Engineer: The target is 8-oxo-dGTP diphosphatase from a Planctomycetota bacterium, and our 79-residue helical minibinder sits against its strands and neighbouring loops.

Target: MTAPGISPDSPGGRPHAEVVAGALVRDGACLLCQRPGGSNMAGHWEFPGGKVKEGETLEEALRRELEEELGIEVSVGERLSTLEYSYPHLDITLHLFRCGEFEGEPRELYHTAITWLAPAEIDRASLVPSNLPFLDILPRSGEDIPSERP

Starting binder: SRMEEITALFREVVERNADLDVEDFIPELIAFYYALKRYFRENGFGEDAEDDVFDVFMYGGDDFIAEQMRLKAEREAQQ

Predicted complex (target, then binder):
Amino acid sequence: MTAPGISPDSPGGRPHAEVVAGALVRDGACLLCQRPGGSNMAGHWEFPGGKVKEGETLEEALRRELEEELGIEVSVGERLSTLEYSYPHLDITLHLFRCGEFEGEPRELYHTAITWLAPAEIDRASLVPSNLPFLDILPRSGEDIPSERP
Amino acid sequence: SRMEEITALFREVVERNADLDVEDFIPELIAFYYALKRYFRENGFGEDAEDDVFDVFMYGGDDFIAEQMRLKAEREAQQ
């Protein structure tokens, strides 16, 4: 018996969600995914991911979301960021994970389009606003700084 | 698609509540979110349907609020 989110039947309670996103990295580029139609934000780009369900760890949620949305199996790497957002209608804790190792080729199973872009190539105006801080923490160019140690 | 249908339902909520001050509209928007999630859960549409409601609500909520405020201002300008 686990109550989902905020108060189960209480109107006016602002929901809170844990959300995970993956920085899928290949050759210095990240995979960006275009939000599907049906909203005013349709056509904006995002790092893929989704809501954490009850009973899932953050890593389990990210693996599930990326398999569902892209058809790939990821090895969830280092958590790069945790951000808190408070909107008039919703509170969100957003976690970004590095996903440099994955099996399969990403496909548009959910998103309108996907594309590989170096962080410096990403148009900030096209990105959903909650993801903008991610551009400040990812490598800017295709030349990665040599990894230190696993 | 289901995402488009859910978005259209939220837009109906915006239109029906265009007379409200925004601080009264936001609770109505949230109440509809919970009601739609509950509807999908109770009628066996599965977790994917509830996730779709959340996705539309999460990604579109600020836009629905902005649209409601715009509609209210337009109606007041026509008084």
């Amino acid at each position: 018996m686990t109550a989902p989110g905020i108060s189960p039947d209480s109107p006016g309670g602002r929901p809170h969600a844990e959300v995970v996103a993956g920085a899928l990295v290949r050759d210095g580029a990240c995979l960006l995914c275009q939000r599907p139609g049906g909203s005013n934000m349709a056509g904006h780009w995002e790092f893929p991911g989704g809501k954490v369900k009850e009973g899932e760890t953050l890593e389990e949620a990210l693996r599930r979301e990326l398999e569902e949305e892209l058809g790939i199996e990821v090895s969830v790497g280092e958590r790069l960021s945790t951000l808190e957002y408070s909107y008039p209608h919703l509170d969100i804790t957003l976690h970004l994970f590095r996903c440099g190792e994955f099996e399969g080729e990403p496909r548009e199973l959910y998103h309108t389009a996907i594309t590989w872009l170096a962080p410096a190539e990403i148009d900030r105006a096209s990105l959903v606003p909650s993801n903008l801080p991610f551009l400040d923490i990812l490598p800017r160019s295709g030349e990665d700084i040599p990894s230190e140690r696993p | 698609s289901r995402m488009e249908e859910i978005t259209a339902l939220f837009r109906e909520v915006v239109e029906r509540n265009a007379d409200l001050d925004v601080e009264d509209f936001i609770p109505e928007l949230i109440a509809f979110y919970y009601a739609l999630k509950r509807y999908f859960r109770e009628n066996g549409f599965g977790e994917d349907a509830e996730d779709d409601v959340f996705d539309v609500f999460m990604y579109g909520g600020d836009d629905f609020i902005a649209e409601q405020m715009r509609l209210k201002a337009e109606r007041e300008a026509q008084q």

Analyst: All structures and binding effects here are model predictions, so experiments might show something different.

Engineer: Binder Arg38, in helix 2, forms a salt bridge with target Asp9. How would a design differing only by R38Y compare in affinity?

Analyst: Predicted affinity is lower. Tyr38 finds no lasting partner, the binder shifts, and its Met58 leaves target Leu90 and Ile92. Losing the charge pair probably loosens the fit.

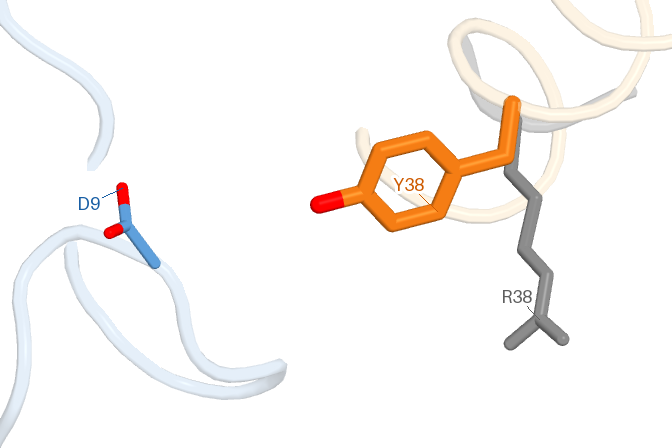
R38Y near target Asp9, with the old binder overlaid on the new pose, the old side chain gray, the new orange and target residues blue. These views use one predicted model apiece and draw its polar contacts as dashes; the description keeps to bonds found in a majority of the models.

Engineer: Also in helix 2, Ala31 has no steady contact and Tyr33 rests on target Pro15. Rate A31L with Y33R.

Analyst: Most likely very harmful, with no reliable pose predicted. Arginine may replace ring-against-proline packing poorly, or leucine may crowd the helix; the swaps can't be separated.

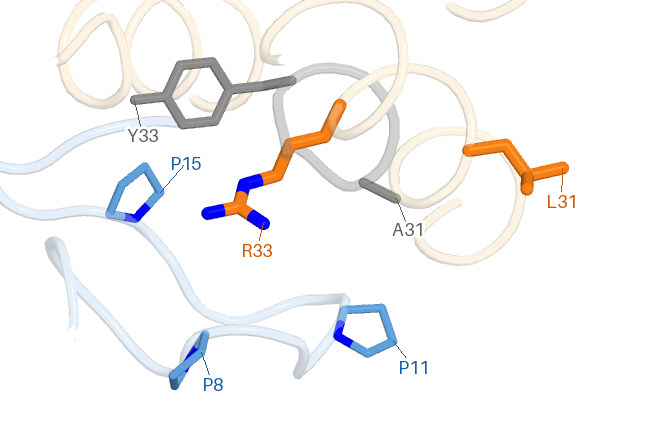
A31L and Y33R overlaid on the earlier pose, with target Pro8, Pro11 and Pro15.

Engineer: Gly61, in helix 3, just grazes target His89. Is binding lost with G61R?

Analyst: Yes, predicted binding declines sharply, and the binder has no convincing placement. There is probably too little room for a long side chain.

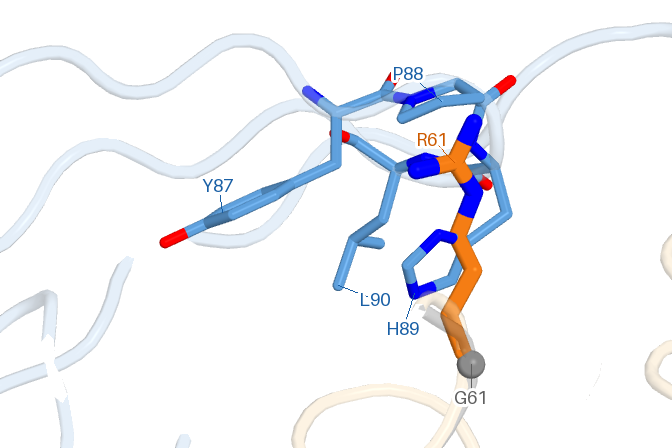
G61R overlaid on the earlier pose, with target Tyr87, Pro88, His89 and Leu90.

Engineer: How does G61S, at that same glycine, compare with the running best?

Analyst: It falls short in the prediction. Ser61 touches and hydrogen-bonds to target His89, but the pose moves and binder Phe57 loses its backbone hydrogen bond to that histidine. Even a small side chain seems to disturb this close approach.

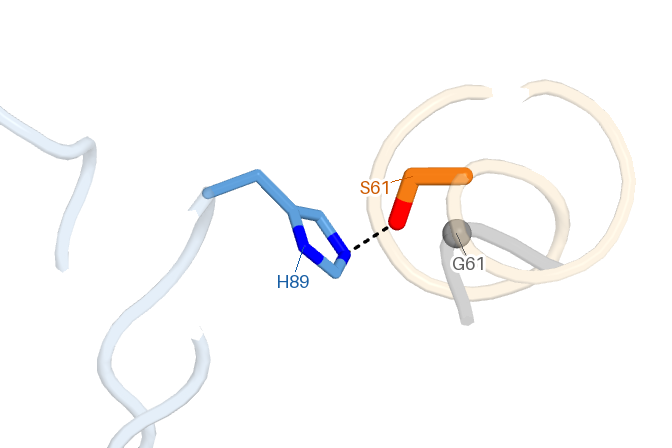
G61S beside target His89.

Engineer: Phe57 also lies against target Pro15, His89 and Leu90. Imagine F57M together with G61H.

Analyst: Expected affinity is much lower, with no dependable pose. Crowding at position 61 would fit the earlier designs, though losing the aromatic ring may contribute.

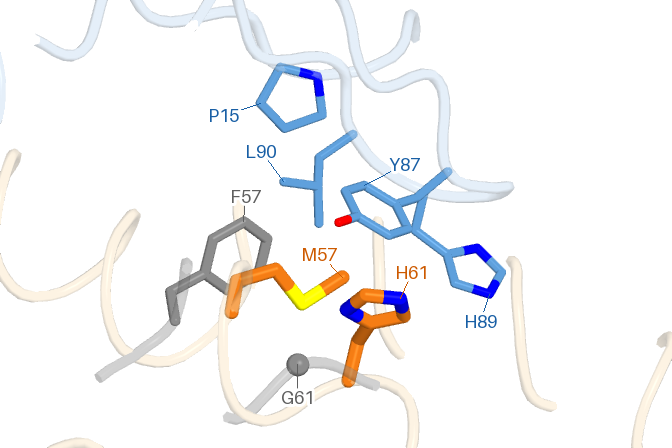
F57M and G61H with target Pro15, Tyr87, His89 and Leu90.

Engineer: Glu4, in helix 1, has no regular partner on the target. Rate E4D.

Analyst: Most likely neutral, by the prediction. The pose shifts and Asp4 only brushes target Gly38. The swap keeps the charge and has little contact to disrupt. The starting design remains the running best.

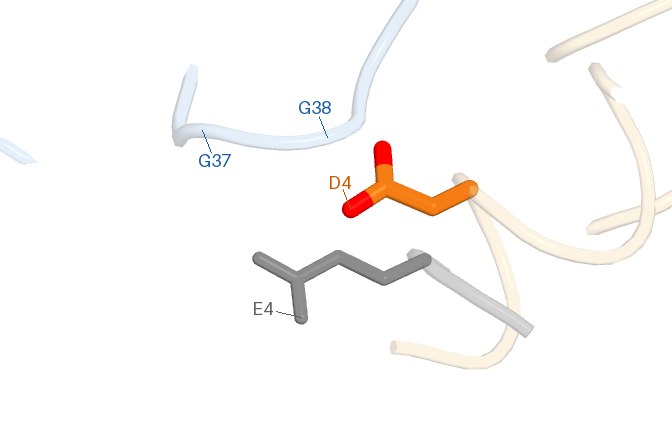
E4D near target Gly37 and Gly38.

Engineer: Ile30, in helix 2, nestles against target Arg14, Pro15 and His89. Is binding lost with I30A?

Analyst: Yes, modelled binding drops steeply, leaving no trustworthy pose. Alanine is probably too small to span those two target loops.

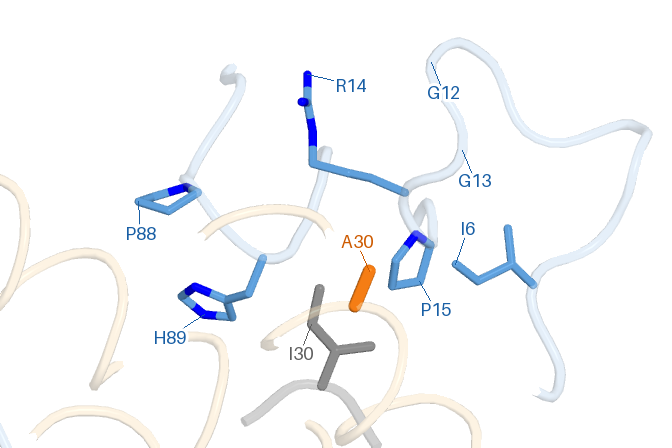
I30A with target residues including Arg14, Pro15 and His89.

Engineer: Phe54, in helix 3, contacts target Ala17, Lys51 and Leu90. How does F54V compare?

Analyst: It falls far short in predicted affinity, without a settled placement. Valine is hydrophobic too, but likely lacks the reach to cover this patch of strands.

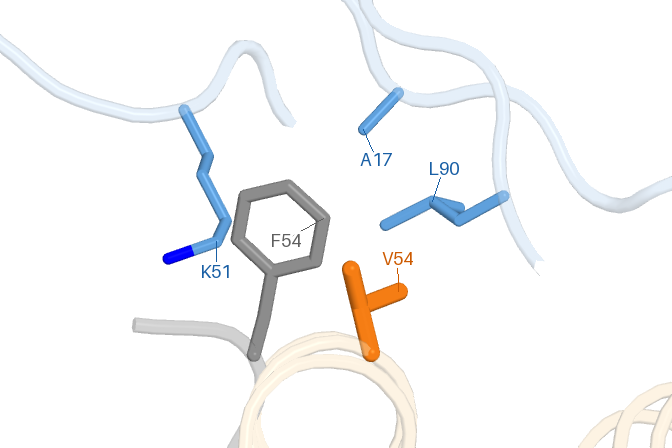
F54V with target Ala17, Lys51 and Leu90.

Engineer: Return to Arg38 and its bridge to target Asp9. What would R38H do to affinity?

Analyst: Predicted affinity is much lower, and no credible pose emerges. Histidine is shorter and mostly uncharged, so like tyrosine it probably can't replace the bridge. Why it fares worse than tyrosine is unclear.

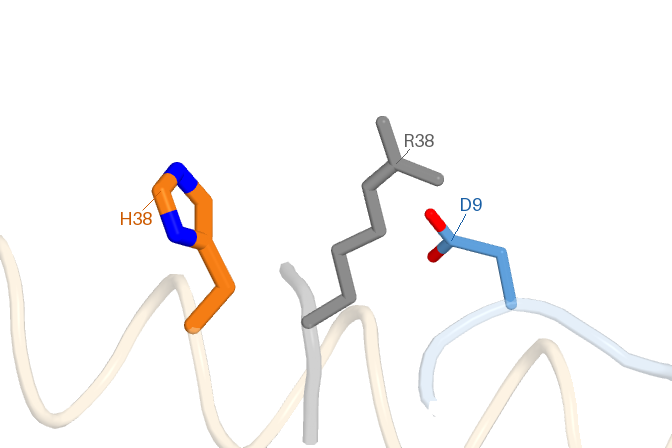
R38H overlaid on the earlier pose, with target Asp9.

Engineer: Neither Met3 nor Glu5, in helix 1, holds a steady target contact. Rate M3L with E5L.

Analyst: Most likely beneficial in the prediction, and this becomes the running best. Leu3 meets target Tyr110, while Leu5 has no regular partner. Binder Thr7 now touches target Ser39, and binder Arg11 hydrogen-bonds to that serine's backbone, though Phe57 leaves target Pro15. Helix 1 may sit more snugly, but neither swap alone can take the credit.

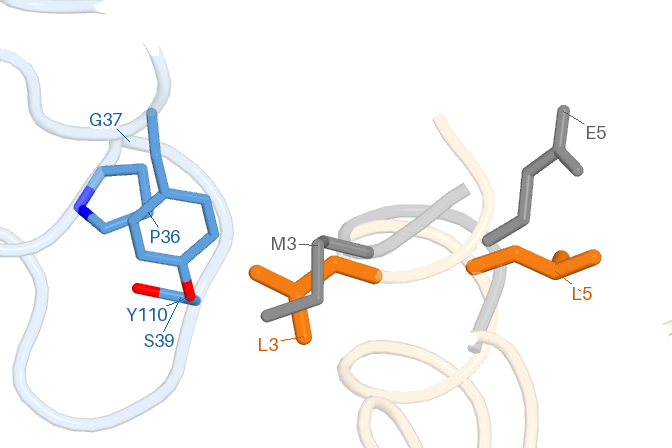
M3L and E5L with target Pro36, Gly37, Ser39 and Tyr110.

Engineer: In that design Leu3 touches target Tyr110, and Phe54 covers target Ala17, Val19, Lys51 and Ile92. Is binding lost with L3R plus F54Y?

Analyst: Yes, computed binding declines greatly. The binder shifts, Arg3 has no lasting contact, and helix 1 lets go of target Gly38 and Ser39. Tyr54 keeps Ala17 and Lys51 but loses Val19 and Ile92. Its hydroxyl may suit that nonpolar patch poorly, though either swap could be responsible.

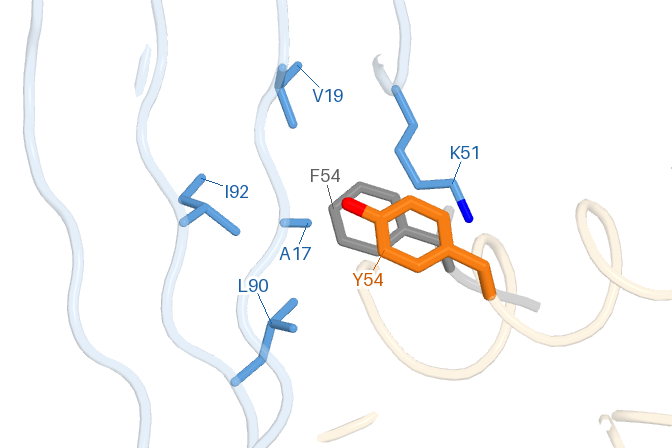
F54Y with target Ala17, Val19, Lys51, Leu90 and Ile92.

Engineer: Ile26, in helix 2, leans on target Pro88 and His89, and Tyr33 on Pro15. How does I26V with Y33P compare?

Analyst: It is predicted to fall well short, with no reliable pose. Proline removes the aromatic ring and may kink the helix, while valine shortens a contact. Both Tyr33 replacements come with another swap, so its importance is only suggested.

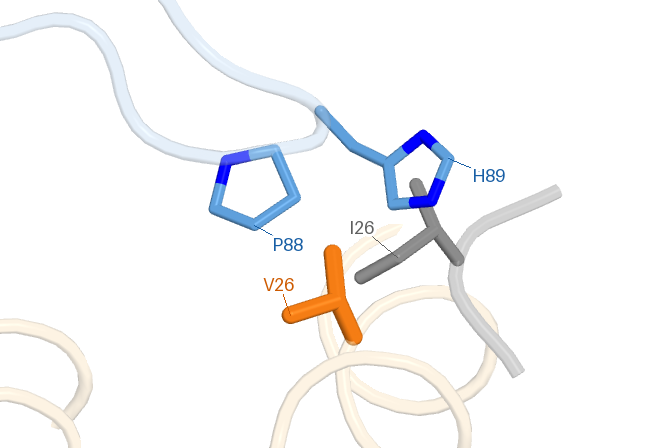
I26V with target Pro88 and His89.

Engineer: Thr7 touches target Gly38 and Ser39. Asp51, in helix 3, forms a salt bridge with target Lys53, close to the like-charged Glu65. Imagine T7D with D51W.

Analyst: Expected affinity is far lower, and the placement is uncertain. Tryptophan gives up the bridge and adds bulk among charged residues, while Asp7 brings charge to a loop contact. Either could do the damage.

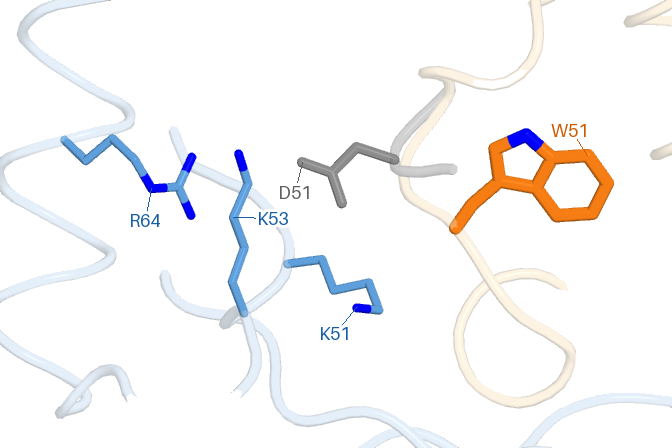
D51W overlaid on the earlier pose, with target Lys51, Lys53 and Arg64.

Engineer: Ile30 still touches target Arg14, Pro15 and His89. Rate I30D.

Analyst: Most likely very harmful, as no convincing pose is predicted. A nearby arginine doesn't rescue the acid. Taken with alanine, this suggests the position needs nonpolar bulk.

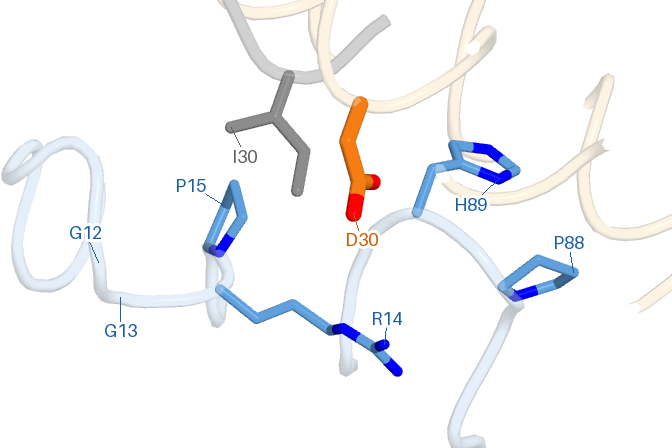
I30D with target residues including Arg14, Pro15 and His89.

Engineer: Tyr59, in helix 3, lies against target Arg35, Asn40, Met41 and Val128, and hydrogen-bonds to Glu46. Is binding lost with Y59L?

Analyst: Yes, predicted binding falls heavily, with no dependable pose. Leucine has neither the broad ring nor the hydroxyl, and both plausibly matter on this partly polar surface.

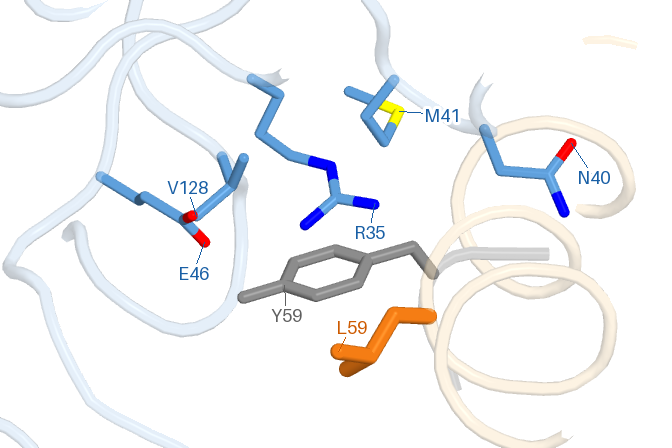
Y59L overlaid on the earlier pose, with target Arg35, Asn40, Met41, Glu46 and Val128.

Engineer: Glu67, also in helix 3, makes no consistent target contact. How does E67L compare with the running best?

Analyst: It outperforms it in the prediction and is kept. Leu67 has no steady partner either, but the pose shifts: binder Tyr34 gains target Ser10, and Phe57 regains Pro15 and Leu90. Helix 1 loses the Leu3 contact with Tyr110, and the Thr7 and Arg11 contacts with Ser39. Leucine may steady its helix, but the contacts don't clearly explain the gain.

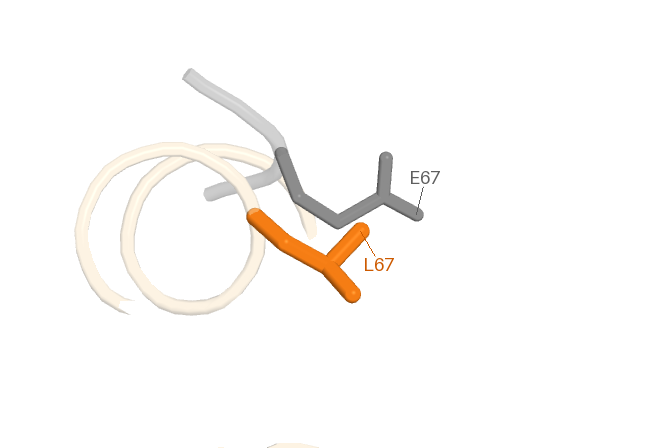
E67L with the old binder overlaid on the new pose and no target residue close enough to draw.

Engineer: Which design is best overall?

Analyst: The one carrying M3L, E5L and E67L. Its predicted binding is far better than the start's, and its interface is modelled with confidence.

Final binder: SRLELITALFREVVERNADLDVEDFIPELIAFYYALKRYFRENGFGEDAEDDVFDVFMYGGDDFIALQMRLKAEREAQQ

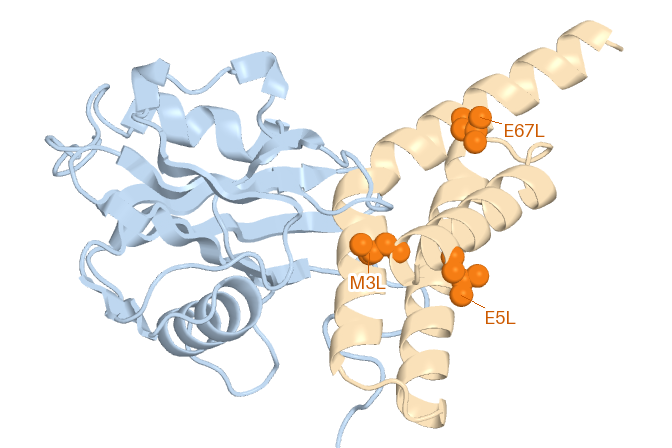
The final complex, target pale blue and binder pale orange, with changed side chains as orange spheres.

Engineer: What does this target want from a binder?

Analyst: The predictions favor large nonpolar side chains in the middle: binder Ile30 between target Pro15 and His89, and Phe54 over Ala17, Val19, Leu90 and Ile92. They also favor tyrosine at 59 against target Arg35 and Val128, and glycine at 61 for clearance beside the His89 loop. Binder Ile26, Tyr33 and Phe57 add packing, and Asp51 pairs with target Lys53, though none is swapped alone. Arginine at 38 is preferred to either ring tried, even though its bridge to target Asp9 is absent from the final model.

The predictions argue against shrinking the central side chains, putting an acid at 30, or adding bulk at 61. The modelled gains come from leucines at positions that begin with no steady target contact, while the central residues stay intact.